Interviewer: The target is a WG repeat-containing protein from Bacteroidota, possibly a single domain of it: MKMFLILTISLLSFHMVSAQLTPFKDKETQLYGYKSPTGAIIVAPQYSMANAFRNGMAAVNKGAVVKNVTANGGKWGFLDSAGHVAIPLIYDYVQDFRGDSARVVKGRKKYLIDKTGKVIDEIRRYEIIRHPDPIDWKAKQ

The starting nanobody, numbered sequentially along its chain, is: EVQLVESGGGLVQAGESLRLSCAASGSDFFFNQMGWYRQPPGKQREGVAAIFQNGETLYAESVKGRFAISKANAKNTVYLQMNSLRPEDTAVYYCKVDAERIPYWGQGTQVTVSS

Here is the predicted structure of the unmutated complex.
């Protein structure tokens, strides 16, 4: 008797999870959008990079360009689970959300933000380090 | 800081395979992209392959179909499987990772393909 309810709850939970949007890359534009589990396009292709959802938030980038297999530039922000921009694309780098917070970089500063985009801590500041040419990097040590 | 440990280079004959690996260490780092670059003798450094956070891969035209990049996220390790090697693949191969706007480079590993 009680085992039936647990199994049905698991199936219902699977259906609720199946509503989660997934990133896809449009072949013609080479931009990312998001689609439902049934394949319906919910977010039209518009992002240079797009991560899978983690903890209800998905990191997205507009403006990055690929040259010589290297992606450079653009700004990062986050979509909510419905595919709306929840955190504006103002960051140079972001991590995916871990629980209720994410690490982000803007300029030379690194912050911890919550799911509303509110800064909850300034972590550490790192200097921009000019790296040596790969051929010569050992010579500068 | 990020520390990179490269391995897998060596001398092989044309048509053979090698697998390069690059392990990146750091508990609080995130990587926007990881990749391989090479410097052939007397030539400029060129990009070979890259893999992004979302798992997408890019390749230089000269290696498409022969080389495969992959990563093991649990180990922060990127691999380059190099099949059907040719003498023109001879180069020093460098691992590169981007962490928090800072590119980090490995020391390089020599790959030599004899005919």
């Amino acid at each position: 008797m009680k085992m039936f309810l647990i199994l049905t709850i698991s199936l219902l939970s699977f259906h609720m999870v199946s509503a989660q949007l997934t990133p896809f890359k449009d072949k013609e534009t080479q931009l990312y959008g998001y689609k439902s589990p049934t394949g319906a396009i919910i977010v039209a292709p518009q992002y240079s990079m797009a991560n899978a959802f983690r903890n209800g938030m998905a990191a997205v980038n507009k403006g990055a360009v690929v040259k010589n297999v290297t992606a450079n530039g653009g700004k990062w922000g986050f979509l909510d689970s419905a595919g709306h921009v929840a955190i504006p694309l103002i960051y140079d780098y972001v991590q995916d959300f871990r629980g209720d917070s994410a690490r982000v970089v803007k300029g030379r500063k690194k912050y911890l933000i919550d799911k509303t985009g509110k800064v909850i801590d300034e972590i550490r500041r790192y200097e921009i380090i000019r790296h040596p040419d790969p051929i010569d990097w050992k010579a500068k040590q | 800081e990020v520390q990179l440990v490269e391995s897998g280079g060596g001398l092989v004959q044309a048509g053979e395979s090698l697998r390069l690996s690059c392990a990146a260490s750091g508990s609080d780092f995130f990587f926007n992209q990881m990749g391989w670059y090479r410097q052939p003798p007397g030539k400029q450094r060129e990009g070979v392959a890259a893999i992004f956070q979302n798992g997408e891969t890019l390749y230089a035209e000269s290696v498409k179909g022969r080389f495969a990049i992959s990563k093991a996220n649990a180990k922060n390790t990127v691999y380059l499987q190099m099949n059907s090697l040719r003498p023109e693949d001879t180069a020093v191969y460098y691992c590169k990772v981007d962490a928090e706007r800072i590119p980090y480079w490995g020391q390089g590993t020599q790959v030599t393909v004899s005919s």

Designer: All the structures and binding changes here are computed predictions, not observations.

Interviewer: Is the Glu56→Ser candidate predicted to bind less well than the starting parent?

Designer: No, about as well. In CDR2, serine keeps the hydrogen bond to the target's Tyr32 but loses the salt bridge to its Lys25. The binder's Arg101 also lets go of the target's Asp92. Neither charge pair seems essential. The parent stays.

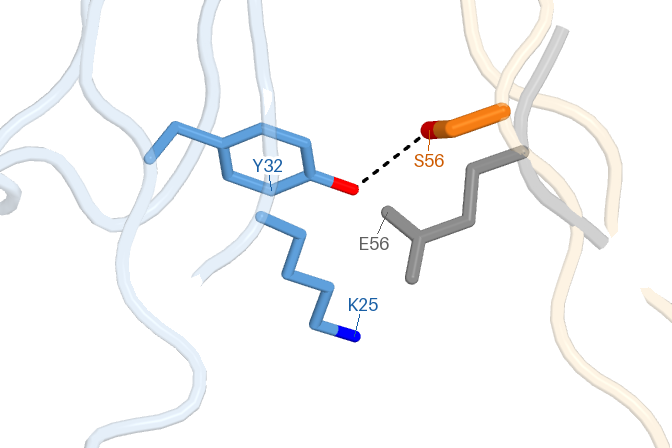
Glu56→Ser near target Lys25 and Tyr32, with the old side chain gray, the new one orange and target residues blue. Each close-up shows one of several predicted models, with close polar atoms joined by dashes; the discussion ignores those that don't recur across predictions.

Interviewer: Should Phe30→Leu + Arg101→Lys go into affinity maturation?

Designer: It's optional; predicted binding seems unaffected, so the parent stays. Leu30 in CDR1 still rests against the target's Gln95 and adds a backbone hydrogen bond to its Tyr93. Lys101 in CDR3 touches the target's Asp92, without arginine's salt bridge or Tyr93 contact. Gains and losses may cancel.

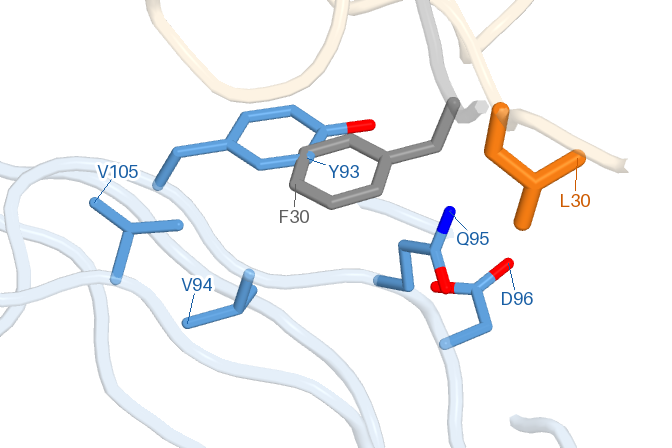
Phe30→Leu beside target Tyr93 and Gln95.

Interviewer: Is predicted binding preserved with Phe52→Tyr + Gln53→Tyr?

Designer: No, it's reduced, and both edits are dropped. In the parent's CDR2, Phe52 lies against the target's Met49 and Ala71, while Gln53 hydrogen-bonds to its Asn51. The candidate has no reliable pose, so I can't say which tyrosine is responsible.

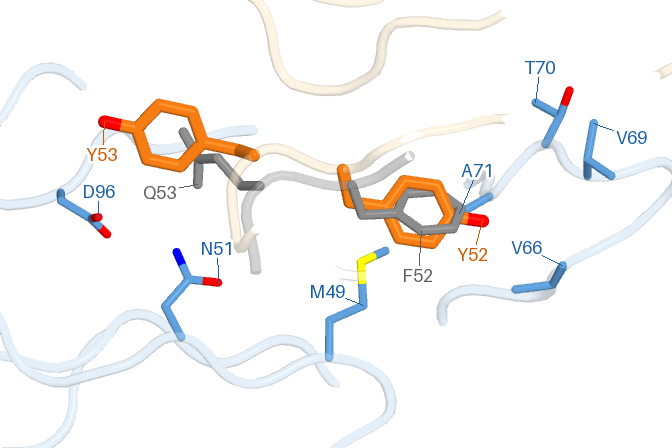
Phe52→Tyr + Gln53→Tyr near target Met49, Asn51 and Ala71.

Interviewer: Before I order Tyr59→Phe + Lys96→Ser, is it expected to hurt binding?

Designer: Yes, predicted binding suffers, so the parent stays. Tyr59 in CDR2 only grazes the target's Val69, and Lys96 in CDR3 its Thr70. Such faint contacts don't explain the loss, and the candidate's placement is uncertain.

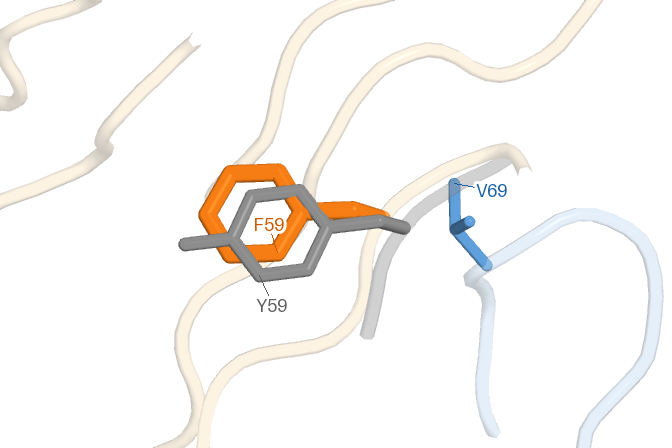
Tyr59→Phe near target Val69.

Interviewer: Does Arg101→Asp + Tyr104→Phe model as a weaker binder than the parent?

Designer: No, a stronger one, and it becomes the parent. Reversing the charge at 101 trades contacts with the target's Asp92 and Tyr93 for a salt bridge to its Arg125. Position 104, also in CDR3, has no stable contact either way, while the binder's Phe29 gains the target's Ile128. The new charge pairing may help, but neither edit is isolated.

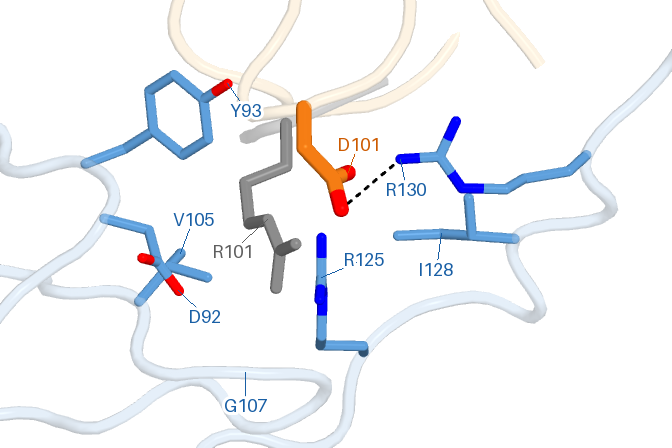
Arg101→Asp among target Asp92, Tyr93 and Arg125.

Interviewer: Does Leu58→Gly belong in the maturation round?

Designer: No; in the model it undermines binding, so Leu58 stays. This CDR2 leucine covers the target's Val66 and Val69, and glycine has no side chain to do that. The binder's Phe52 picks up those valines but leaves the target's Met49. Framework hydrogen bonds from Tyr37 to target Thr70 and from Gly47 to target Asn68 also disappear. With phenylalanine at 52, the gap seems to unsettle the neighboring contacts.

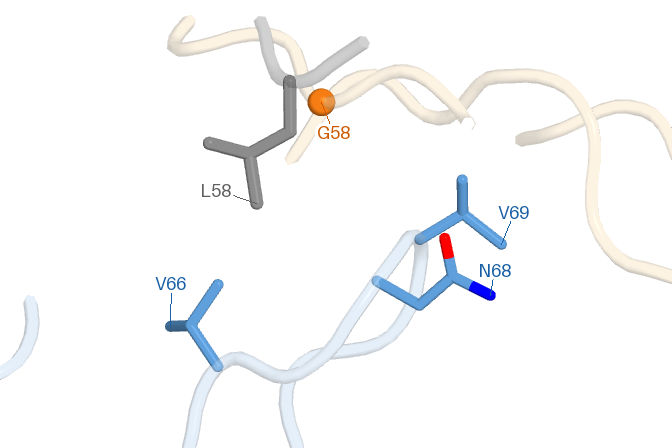
Leu58→Gly beside target Val66, Asn68 and Val69.

Interviewer: Does predicted binding survive Ser27→Asn + Leu58→Phe + Asp101→Tyr?

Designer: Yes, it's essentially preserved, and the parent stays. Position 27 in CDR1 makes no lasting contact, and Phe58 covers the same valines as leucine. Tyr101 gives up the salt bridge, but hydrogen-bonds to the target's Trp76 and lies against its Asp92 and Tyr93. The binder's Gln39 also gains the target's Ile135. So an acid at 101 doesn't look indispensable.

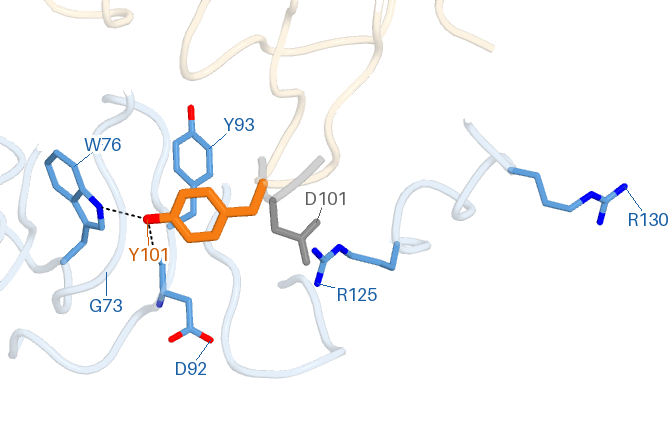
Asp101→Tyr near target Trp76, Asp92, Tyr93 and Arg125.

Interviewer: If I order Asn54→Ser + Leu58→Gly, should I expect binding to suffer?

Designer: Yes, it's predicted to weaken, so we keep the parent. Asn54 in CDR2 hydrogen-bonds to the backbone of the target's Ala50 and touches its Asn51. No trustworthy pose emerges, and since Gly58 is already unfavorable alone, serine's effect is unclear.

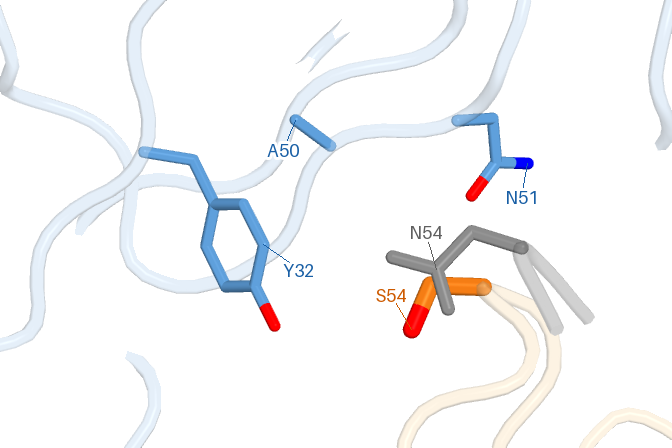
Asn54→Ser near target Tyr32, Ala50 and Asn51.

Interviewer: Is Gln33→Val + Lys96→Gln + Ile102→Ala predicted to bind less well?

Designer: Yes, far less well, with no dependable pose. Valine can't make the hydrogen bond from CDR1's Gln33 to the backbone of the target's Ala71. Alanine shortens CDR3's Ile102, which sits against the target's Ile128, while Lys96 has little contact to lose. Any of the three could contribute, and none is kept.

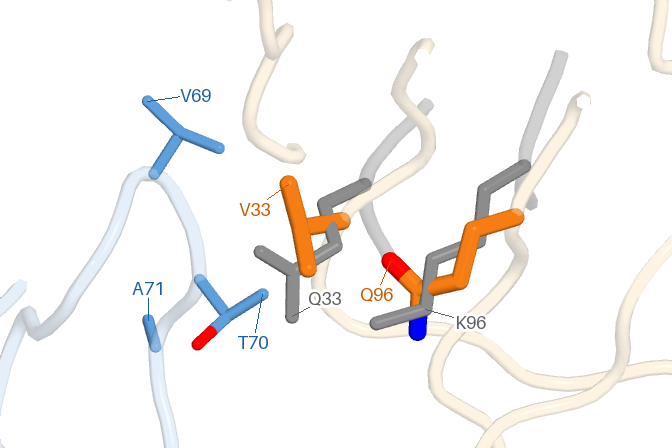
Gln33→Val + Lys96→Gln near target Val69, Thr70 and Ala71.

Interviewer: Should Phe30→Lys + Gln33→Arg + Phe52→Leu go forward to maturation?

Designer: No; predicted binding falls sharply, and the pose is unresolved. The parent's Phe30 contacts the target's Tyr93 and Gln95, Gln33 its Ala71, and Phe52 its Met49 and Ala71. Two added positive charges and a lost ring may suit these uncharged surfaces poorly, though I can't apportion the blame.

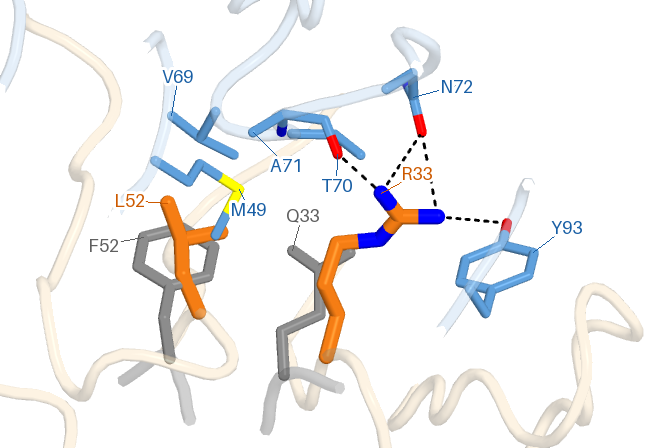
Gln33→Arg + Phe52→Leu near target Met49, Ala71 and Tyr93.

Interviewer: Is modelled binding maintained with Asn54→Arg + Glu100→Pro?

Designer: No, it's reduced, so the parent stays. Arg54 touches the target's Asn51 but loses the bond to its Ala50. In CDR3, Pro100 keeps the target's Tyr93 and adds its Val105, but cannot form glutamate's salt bridge to its Lys110. The pose shifts, and binder Phe29 and Tyr37 lose contacts with target Ile128 and Val69. New contacts from the binder's Glu1 and Ala99 apparently don't compensate.

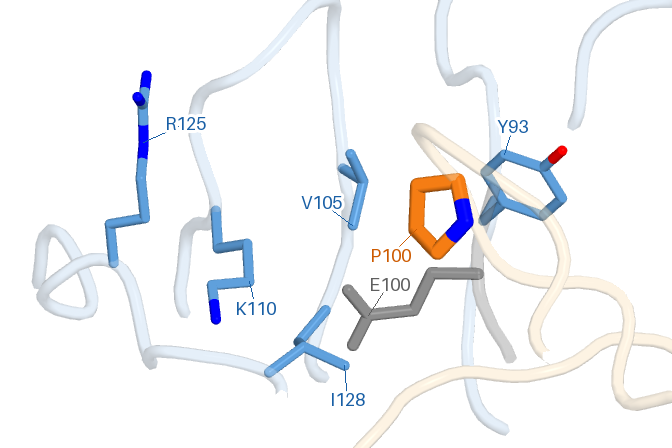
Glu100→Pro near target Tyr93, Val105 and Lys110.

Interviewer: Before Ala50→Leu + Gln53→Tyr goes on the order sheet, is it predicted to hurt binding?

Designer: Yes, severely, and it's set aside without a credible pose. Ala50 in CDR2 sits against the target's Val69, where leucine might crowd. This parent's Gln53 only brushes the target's Asn51, Val94 and Asp96. Both candidates with Tyr53 fare poorly, which makes it suspect, though it never appears alone.

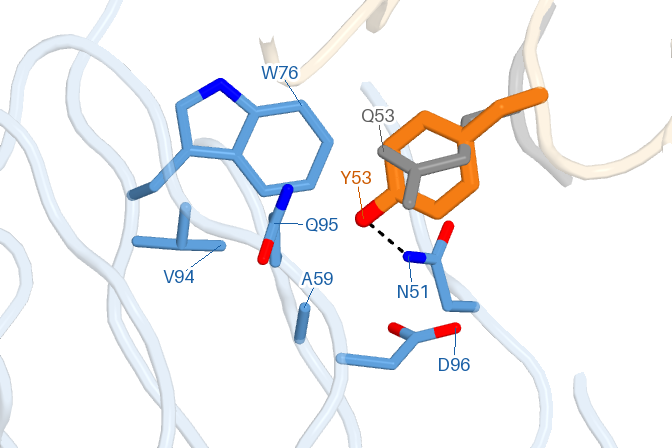
Gln53→Tyr near target Asn51, Val94 and Asp96.

Interviewer: Does the model have Phe52→Tyr + Asn54→Ser + Leu58→Gly binding less well than the parent?

Designer: No, better, and all three edits carry forward. Tyr52 keeps the target's Met49 and Ala71, and now contacts its Val69 and hydrogen-bonds to that residue's backbone. Ser54 and Gly58 make only glancing contacts, while the binder's Gln53 gains a bond to the backbone of target Val94. The same candidate without Tyr52 fares worse than the parent, so the added hydroxyl makes the difference in this background. Perhaps removing leucine gives it room.

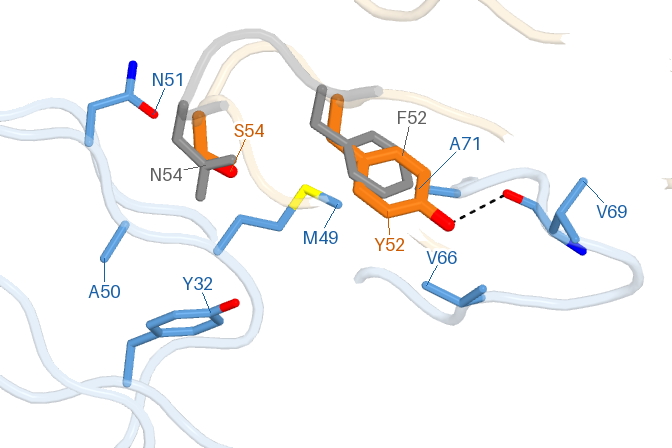
Phe52→Tyr + Asn54→Ser near target Met49, Asn51, Val69 and Ala71.

Interviewer: Should Phe30→Ile go into the maturation round?

Designer: Yes; it boosts predicted binding and gives us a new parent. Phenylalanine here touches only the target's Gln95, whereas isoleucine nestles against its Tyr93, Val94, Gln95 and Arg103. A compact, branched side chain seems to fit these strands better than a flat ring. The binder's Gln53 also regains its hydrogen bond to target Asn51.

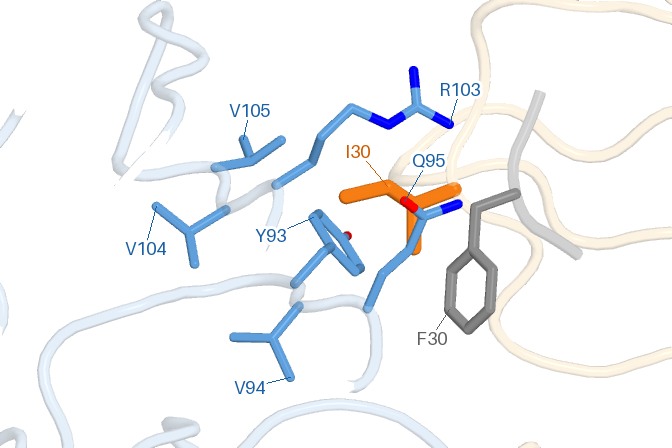
Phe30→Ile among target Tyr93, Val94, Gln95 and Arg103.

Interviewer: Is predicted binding preserved with Gly55→Asp?

Designer: No, it's reduced, so glycine stays. Neither residue at this CDR2 position holds a contact, yet the binder's Ile30 loses target Tyr93, and Gln53 loses its bond to target Asn51. The effect looks indirect; the loop may need a backbone shape that glycine adopts more easily.

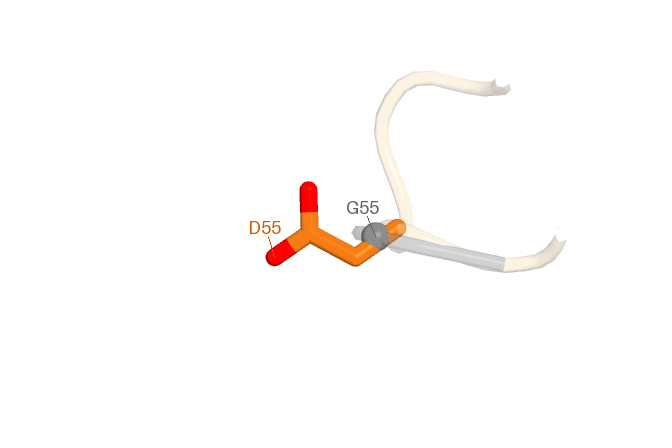
Gly55→Asp, with no target residue close enough to draw.

Interviewer: Which design comes out best overall?

Designer: The one carrying Phe30→Ile + Phe52→Tyr + Asn54→Ser + Leu58→Gly + Arg101→Asp + Tyr104→Phe. It has a confidently modelled interface and is predicted to bind far better than the start: EVQLVESGGGLVQAGESLRLSCAASGSDFIFNQMGWYRQPPGKQREGVAAIYQSGETGYAESVKGRFAISKANAKNTVYLQMNSLRPEDTAVYYCKVDAEDIPFWGQGTQVTVSS

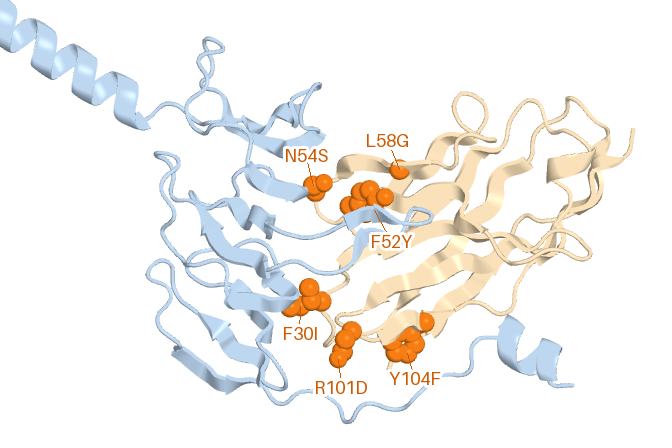
The final complex, with the target pale blue, the binder pale orange and the changed side chains as orange spheres.

Interviewer: What does this target want from a binder?

Designer: The predictions favor a branched hydrophobe, Ile30, on the target's strand around Tyr93, and Tyr52, alongside Ser54 and Gly58, bonding to the backbone of target Val69. That target loop is also held by the binder's small Ala50 and hydrogen bonds from Gln33, Tyr37 and Gly47, while Gln53 bonds to target Asn51 and Val94.

In CDR3, they favor acidic Glu100 and Asp101 facing the target's Lys110 and Arg125, though tyrosine at 101 seems tolerable, and hydrophobic Ile102 against target Ile128. The framework contributes too, with Tyr94 and Trp105 on target Pro134 and Arg45 paired with target Asp133.

They disfavor aspartate at 55, and glycine at 58 while 52 remains phenylalanine. Replacing Gln33 or Lys96, adding bulk at 50 or 53, and proline at 100 also look risky, although that evidence comes only from combined edits.